# Side-chain swaps in a nanobody against a J domain-containing protein

## The starting design

The starting design was a 113-residue nanobody (VHH), modeled against a J domain-containing protein from an Armatimonadota bacterium. All structures and binding effects were computed, not measured. Numbering runs sequentially along each chain and follows no antibody scheme.

Target: MSTARRAYNLLRAYINREWERLESVFRADAERELEESLSPTAVPAPPQTSDQSERTDVETSEQERRLQEAYRVLGLNRDASLTDLKRAYRRLSERSRPTNFPDGSEERKRAARIHLKVQEAYDTLLPVLDARMRRFKSLDLD

Starting nanobody: DVQLQASGGGSVQAGGSLRLSCVASQNIDDEYSIGWYRQVPGSQRERVALIYAGIIIYAGSVEGRFTISRDNAKNSIYLQMNNLKPEDSAVYYCRAYDDNIYWGQGTQVTVSS

In silico complex, binder last:
Amino acid sequence: MSTARRAYNLLRAYINREWERLESVFRADAERELEESLSPTAVPAPPQTSDQSERTDVETSEQERRLQEAYRVLGLNRDASLTDLKRAYRRLSERSRPTNFPDGSEERKRAARIHLKVQEAYDTLLPVLDARMRRFKSLDLD
Amino acid sequence: DVQLQASGGGSVQAGGSLRLSCVASQNIDDEYSIGWYRQVPGSQRERVALIYAGIIIYAGSVEGRFTISRDNAKNSIYLQMNNLKPEDSAVYYCRAYDDNIYWGQGTQVTVSS
């Protein structure tokens, strides 16, 4: 009982710290979701249709914003390796699993939101860092 | 290793309904996040609906029209799509995630005005 309670208290503290660290990310999501619900026909999903070639700079800025957010979520800098990515993902995903927390608890809800952001960040960065590593290997002259 | 089989796509007039199904090769419990993504050519896949540990999240553009549900006895998830709009036309994919990403085959949804 007390060992399980101590382990839970450590995970709860971790989740609450991560929730605070990522508050700006969650706030940006809420603002975007509100904007989408107020103008559902003006922002069809997906908004990056092929007929929007004049929005290349906007789409490039949106991709850069997505990359920046992904690095922030995983706590990585821009020169992180593929190994750094996988290590950060493993650590964050293991600690943020909602099943670590009781059904209906606020910590479970927060953990689920954090874990989903961690998954999304990993999905965003994995192909980028994998492609970068492959280019590095192809340039190995020895 | 989880295999996912998506089905239920097709063509429908605007205002119509479709139900997508996704069957997993093994039990999908609360350790998985599972849901639906969609993609039009030339765009990135976007999350439509997700279930994770009792938490359900919808894209703002589909909230109120789409309903995701799960039947654990059949290892299945469903997407009920009501009041369909031409903007909902896309290839729909189911996805499961537990540390690895598992994608189903896409199923085409076409909504004509």
């Amino acid at each position: 009982m007390s060992t399980a309670r101590r382990a839970y208290n450590l995970l709860r503290a971790y989740i609450n710290r991560e929730w605070e660290r990522l508050e700006s990310v969650f706030r940006a999501d809420a603002e975007r979701e509100l904007e989408e619900s107020l103008s559902p026909t003006a922002v069809p999903a997906p908004p990056q249709t092929s007929d929007q070639s004049e929005r290349t700079d906007v789409e490039t800025s949106e991709q850069e914003r997505r990359l920046q957010e992904a690095y922030r979520v995983l706590g990585l800098n821009r020169d992180a390796s593929l190994t750094d990515l996988k290590r950060a993902y493993r650590r964050l995903s293991e600690r943020s699993r909602p099943t670590n927390f009781p059904d209906g608890s606020e910590e479970r809800k927060r953990a689920a939101r954090i874990h989903l952001k961690v998954q999304e960040a990993y999905d965003t960065l994995l192909p980028v860092l994998d492609a970068r590593m492959r280019r590095f290997k192809s340039l190995d002259l020895d | 290793d989880v295999q996912l089989q998506a089905s239920g796509g097709g063509s429908v007039q605007a205002g119509g309904s479709l139900r997508l199904s996704c069957v997993a090769s093994q039990n999908i419990d609360d350790e998985y996040s599972i849901g639906w993504y969609r993609q039009v050519p030339g765009s990135q896949r976007e999350r439509v609906a997700l279930i994770y540990a009792g938490i359900i999240i919808y894209a703002g553009s589909v909230e109120g029209r789409f309903t995701i549900s799960r039947d654990n006895a059949k290892n299945s998830i469903y997407l009920q799509m009501n009041n369909l709009k031409p903007e909902d036309s896309a290839v729909y994919y189911c996805r499961a995630y537990d540390d690895n990403i598992y994608w189903g085959q896409g199923t085409q949804v076409t909504v004509s005005s």

The nanobody sat on a largely helical surface. In CDR1, D30 formed a salt bridge with target R108. In CDR2, Y52 lay against target P98, A112, H115 and L116 and hydrogen-bonded to H115, while L50 touched target L116, A53 target P98, and I55 target K109 and A112. In CDR3, R95 paired with target D123 and D99 with target R97, and Y97 rested on target Y89 and Q119, hydrogen-bonding to the former.

Each trial applied swaps to the best design so far, called the parent. Swaps came in pairs, so their separate effects could only be inferred.

## Trial 1: Y97F and D99S

Y97F with D99S had essentially no predicted effect on affinity. Binder F97 lost the hydrogen bond to target Y89 but still touched Y89 and Q119, and reached Y122. Binder S99 gave up the salt bridge to target R97. Neither polar link seemed essential, and the parent was kept.

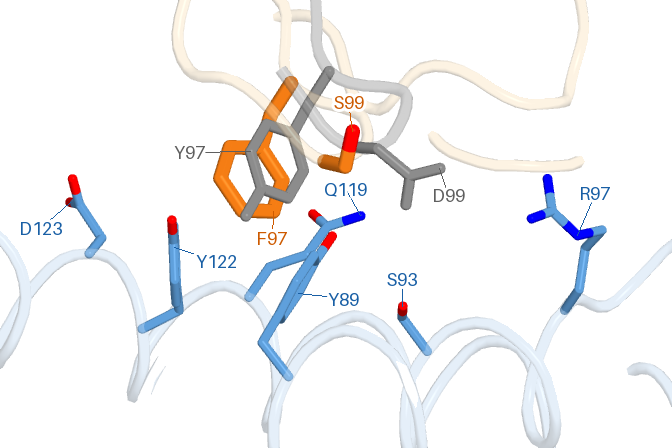
Y97F and D99S near target Y89, R97, Q119 and Y122, with old side chains gray, new ones orange and target residues blue. These views use one predicted model apiece and draw its polar contacts as dashes; the text counts only contacts that most of the models share.

## Trial 2: Y52H and D99F

Once Y52H and D99F were made, the predicted interaction was undermined. No reliable pose emerged. Since the salt bridge at binder position 99 had appeared dispensable, suspicion fell on histidine, a smaller, more polar ring, replacing the tyrosine beside target P98 and L116.

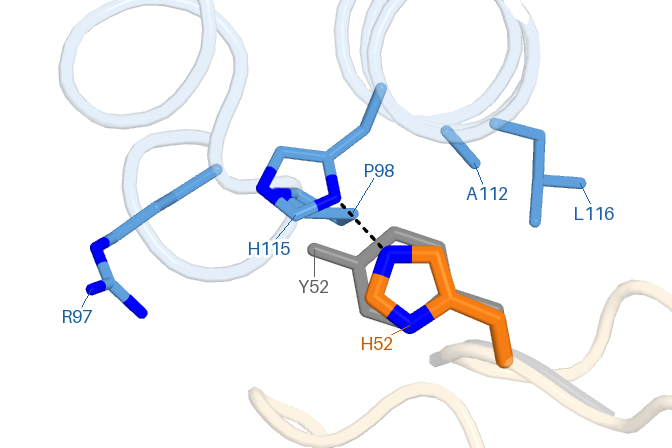
Y52H near target P98, A112, H115 and L116.

## Trial 3: S33N and Y97Q

The modeled complex suggested that S33N with Y97Q tightened binding. Binder S33 had only grazed target Q119, whereas the longer N33 hydrogen-bonded to it and touched L116. Binder Q97 gave up the tyrosine's contacts with target Y89. The pose shifted, giving binder E31 a hydrogen bond to target T99 but bringing binder D30 near the like-charged target D103. The new polar contacts plausibly outweighed the losses, and this variant became the parent.

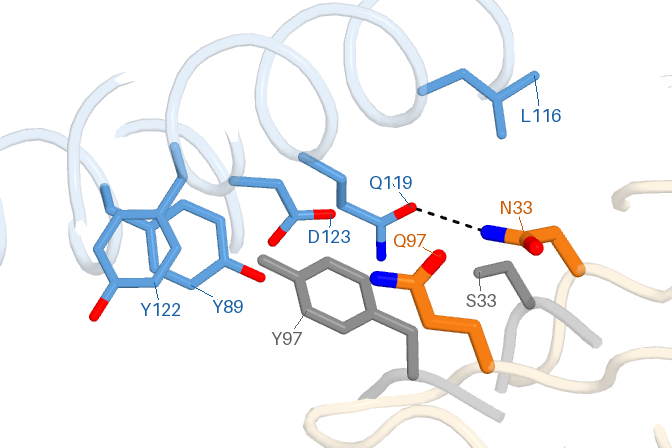
S33N and Y97Q near target Y89, L116 and Q119.

## Trial 4: D30R and Y52F

The D30R, Y52F variant was predicted to bind far more loosely than the parent. Its placement was uncertain. Arginine would put a positive charge where aspartate had paired with target R108, and phenylalanine lacks the hydroxyl for bonding to target H115.

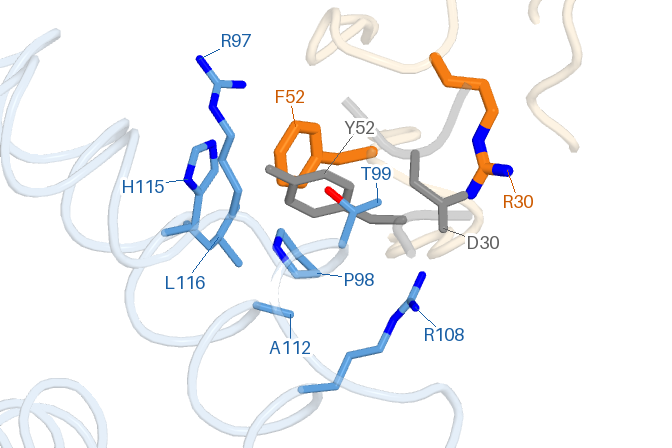
D30R and Y52F near target P98, R108 and H115.

## Trial 5: Y52E and D98Y

One would expect the Y52E, D98Y variant to bind much more weakly. The model found no dependable pose. Binder D98 had been peripheral, so the likelier cause was a charged glutamate replacing the ring against nonpolar target P98, A112 and L116.

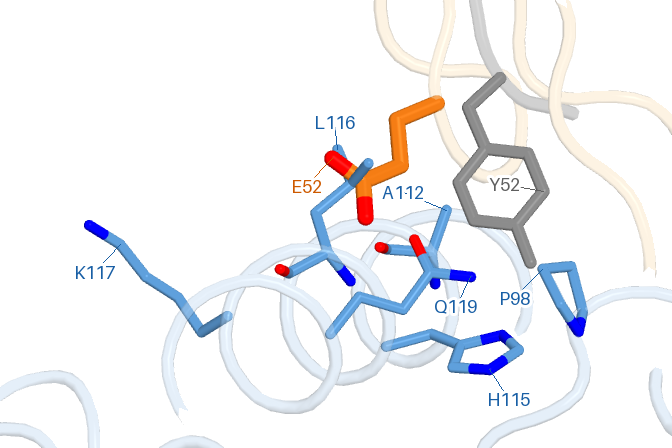
Y52E laid onto the parent's pose, near target P98, A112, H115 and L116.

## Trial 6: E31K and Y52S

The predicted effect of E31K with Y52S was detrimental. The nanobody adopted a different pose, in which K31 had no lasting contact to replace the bond to target T99. Binder S52 hydrogen-bonded to target H115 but supplied none of the ring's packing, suggesting that this bond alone was insufficient.

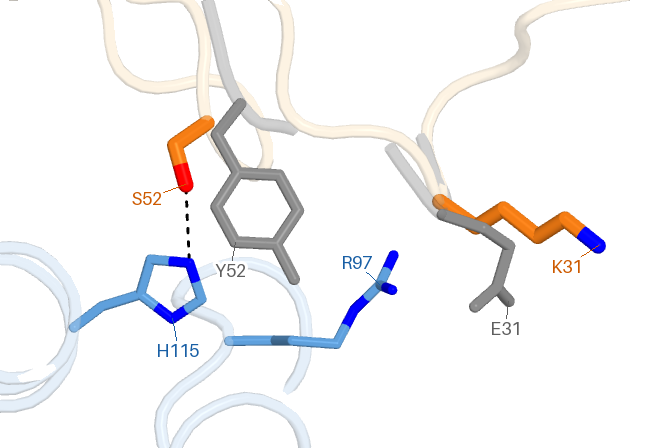
E31K and Y52S near target R97 and H115, with the parent laid onto the new pose.

## Trial 7: N33V and Q97H

With N33V and Q97H in place, the modeled interaction weakened. The pose was unresolved. Valine cannot reproduce the side-chain hydrogen bond from binder N33 to target Q119, which may have mattered more than replacing the lightly engaged binder Q97.

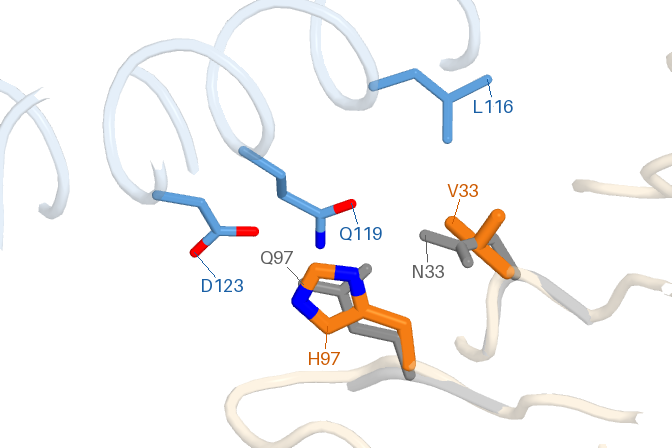
N33V and Q97H laid onto the parent's pose, near target L116, Q119 and D123.

## Trial 8: L50I and Y52F

Modeling suggested that L50I with Y52F greatly loosened binding. Although both swaps were conservative, no trustworthy pose remained. Isoleucine branches nearer the backbone and may have fitted target L116 poorly, while Y52F again removed the hydroxyl.

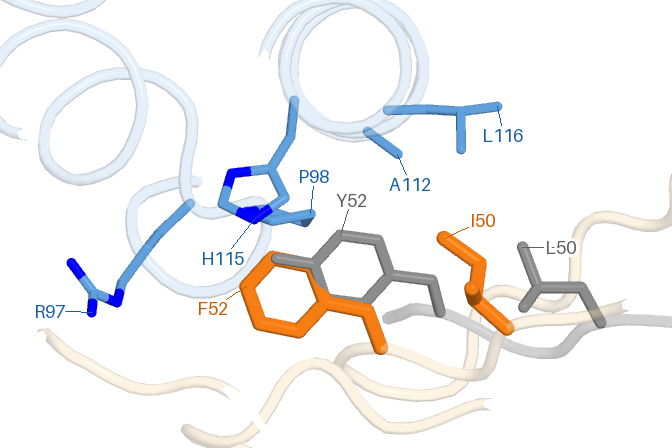
L50I and Y52F near target P98, A112, H115 and L116.

## Trial 9: E31Y and I55W

The E31Y, I55W variant came out as a much looser predicted binder. It had no well-defined placement. Tryptophan may have been too bulky where isoleucine lay against target K109, A112 and R113, and binder E31's bond to target T99 was also at stake.

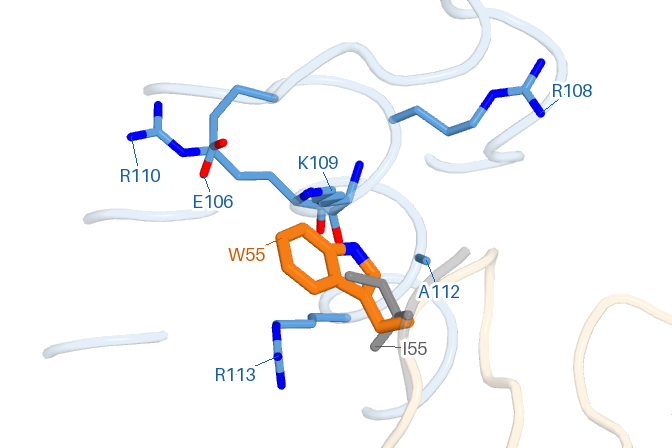
I55W laid onto the parent's pose, near target K109, A112 and R113.

## Trial 10: D30L and Q97N

The D30L, Q97N variant was expected to bind far more weakly. It could not be placed reliably. Leucine cannot form a salt bridge with target R108, probably a greater loss than shortening binder Q97, which only brushed target Q119.

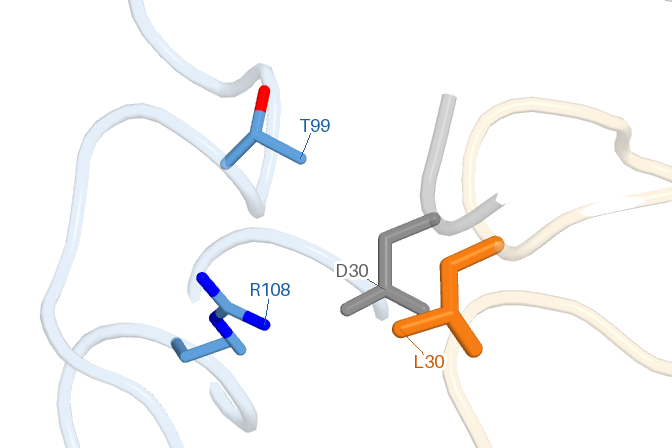
D30L near target T99 and R108.

## Trial 11: D30H and Y52Q

The computed effect of D30H with Y52Q was strongly detrimental. The pose was again in doubt. The swaps removed both the negative charge facing target R108 and the ring spanning target P98 and L116, and either loss could have been responsible.

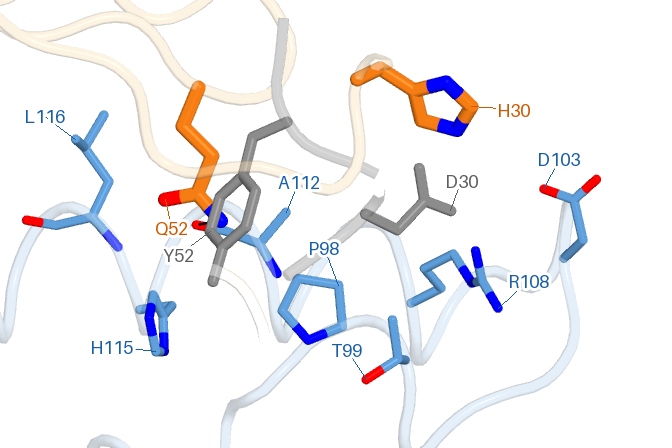
D30H and Y52Q near target P98, R108, H115 and L116.

## Trial 12: Q97R and D99Y

Once Q97R and D99Y were made, the predicted interaction was strengthened. Unlike the glutamine, binder R97 formed a salt bridge with target D123, hydrogen-bonded to Y89 and lay along Q119. Binder D99 had lacked a steady partner in the parent, whereas Y99 touched target Y89 and R90, with a backbone hydrogen bond to Y89. Binder D98 gained a backbone bond to target Q119. Two little-used positions were now engaged, and the variant became the parent.

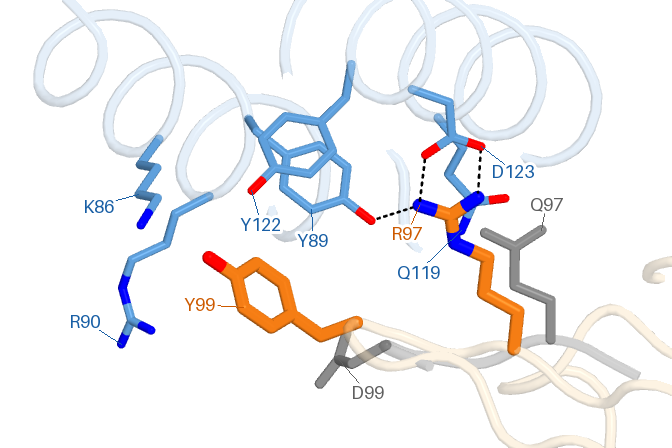
Q97R and D99Y near target Y89, R90, Q119 and D123.

## Trial 13: L50V and R97Y

The model indicated that L50V with R97Y loosened binding sharply. Binder V50 still touched target L116, and binder Y97 hydrogen-bonded to target Y89 and S93, while binder R95 took over the pairing with target D123. However, the pose shifted, separating binder D30 from target R108 and binder N33 from target L116, and bringing binder R47 near the like-charged target K117. Local gains apparently failed to offset that displacement.

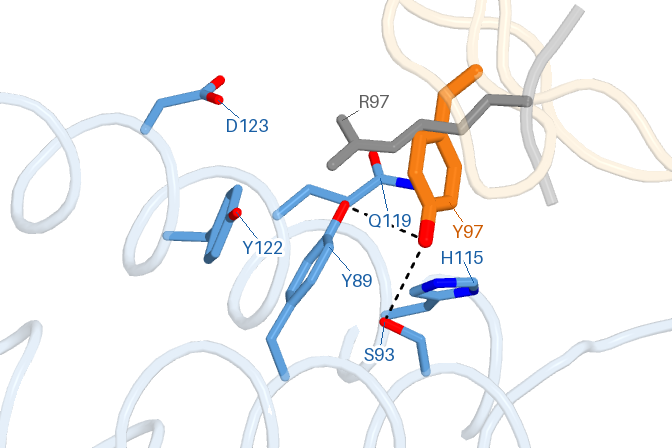
R97Y near target Y89, S93, H115, Q119 and D123.

## Trial 14: N33D and Y99Q

The N33D, Y99Q variant was predicted to be on par with the parent. Binder D33 only skimmed target L116 and Q119, and Q99 held no steady contact. Hydrogen bonds from binder Y52, R97 and D98 also disappeared. The contacts did not explain this tolerance, and the parent was retained.

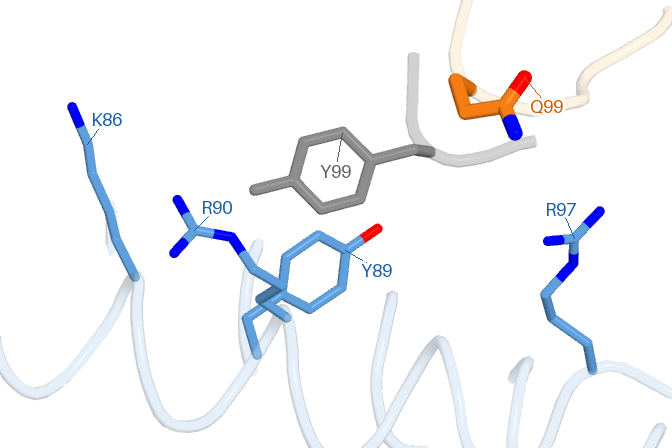
Y99Q near target K86, Y89, R90 and R97.

## Trial 15: I55V and Y99R

One would expect the I55V, Y99R variant to bind more tightly. The smaller binder V55 kept target K109 and R113 and also touched A112. Binder R99 left target Y89 and R90 to form a salt bridge with E94, lying against target R97 despite their like charges. Binder R97 and D98 lost hydrogen bonds, but the new charge pair and valine's fit plausibly compensated. This variant became the parent.

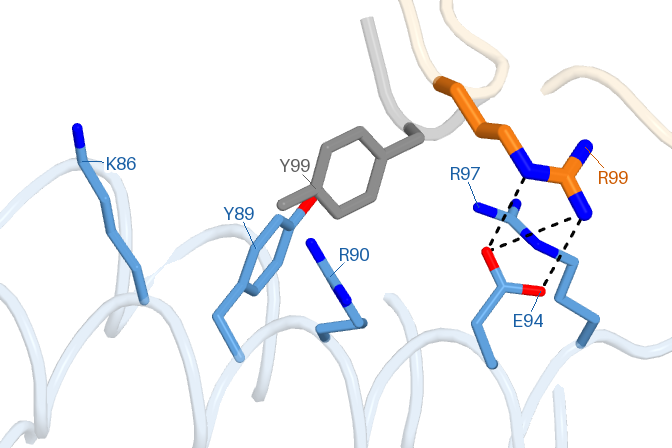
Y99R near target Y89, R90, E94 and R97.

## Trial 16: D30H and Y52L

The predicted effect of D30H with Y52L was unfavorable. Binder H30 lost the salt bridge to target R108, and L52 kept target P98, A112 and H115 but not L116. Binder N33, A53 and V55 also shed contacts, which a new salt bridge from binder R47 to target E120 apparently did not repay.

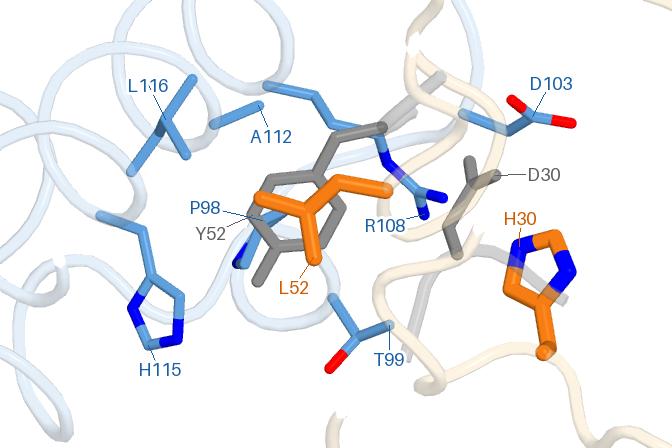
D30H and Y52L near target P98, R108, H115 and L116.

## The best design

The best design came from trial 15 and carried S33N, I55V, Y97R and D99R relative to the start. It was predicted to bind far better than the starting nanobody, with a confidently modeled interface.

Final nanobody: DVQLQASGGGSVQAGGSLRLSCVASQNIDDEYNIGWYRQVPGSQRERVALIYAGVIIYAGSVEGRFTISRDNAKNSIYLQMNNLKPEDSAVYYCRARDRNIYWGQGTQVTVSS

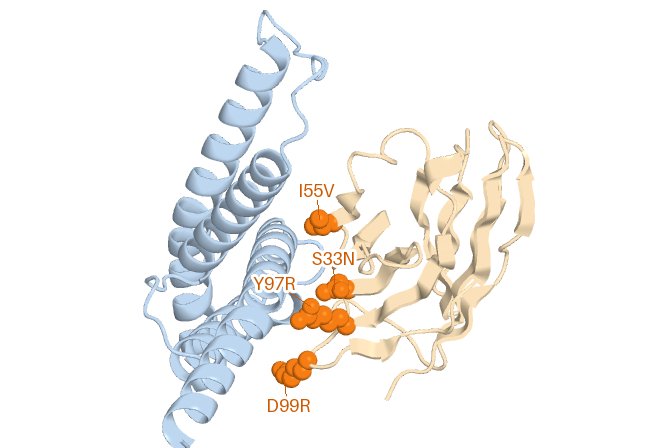
The whole final complex, with the target pale blue, the binder pale orange and side chains differing from the start as orange spheres.

## What the target wants

The predictions favored a nonpolar center flanked by complementary charges. At the center, binder Y52 covered target P98, A112, H115 and L116, supported by L50 and a compact V55. Every variant replacing Y52 fared worse, even with phenylalanine, although each carried a second swap and the final design lacked the hydrogen bond to target H115.

Around it, the models favored an acid at binder position 30 facing target R108, and arginines at binder positions 97 and 99 facing target D123 and E94. Binder E31 and N33 supplied hydrogen bonds to target T99 and Q119, though aspartate at 33 was tolerated in one pairing.

The predictions argued against replacing binder Y52 or removing the charge of D30. More tentatively, they disfavored branching near the backbone at binder positions 33 and 50, lysine or tyrosine at 31, and a bulky ring at 55.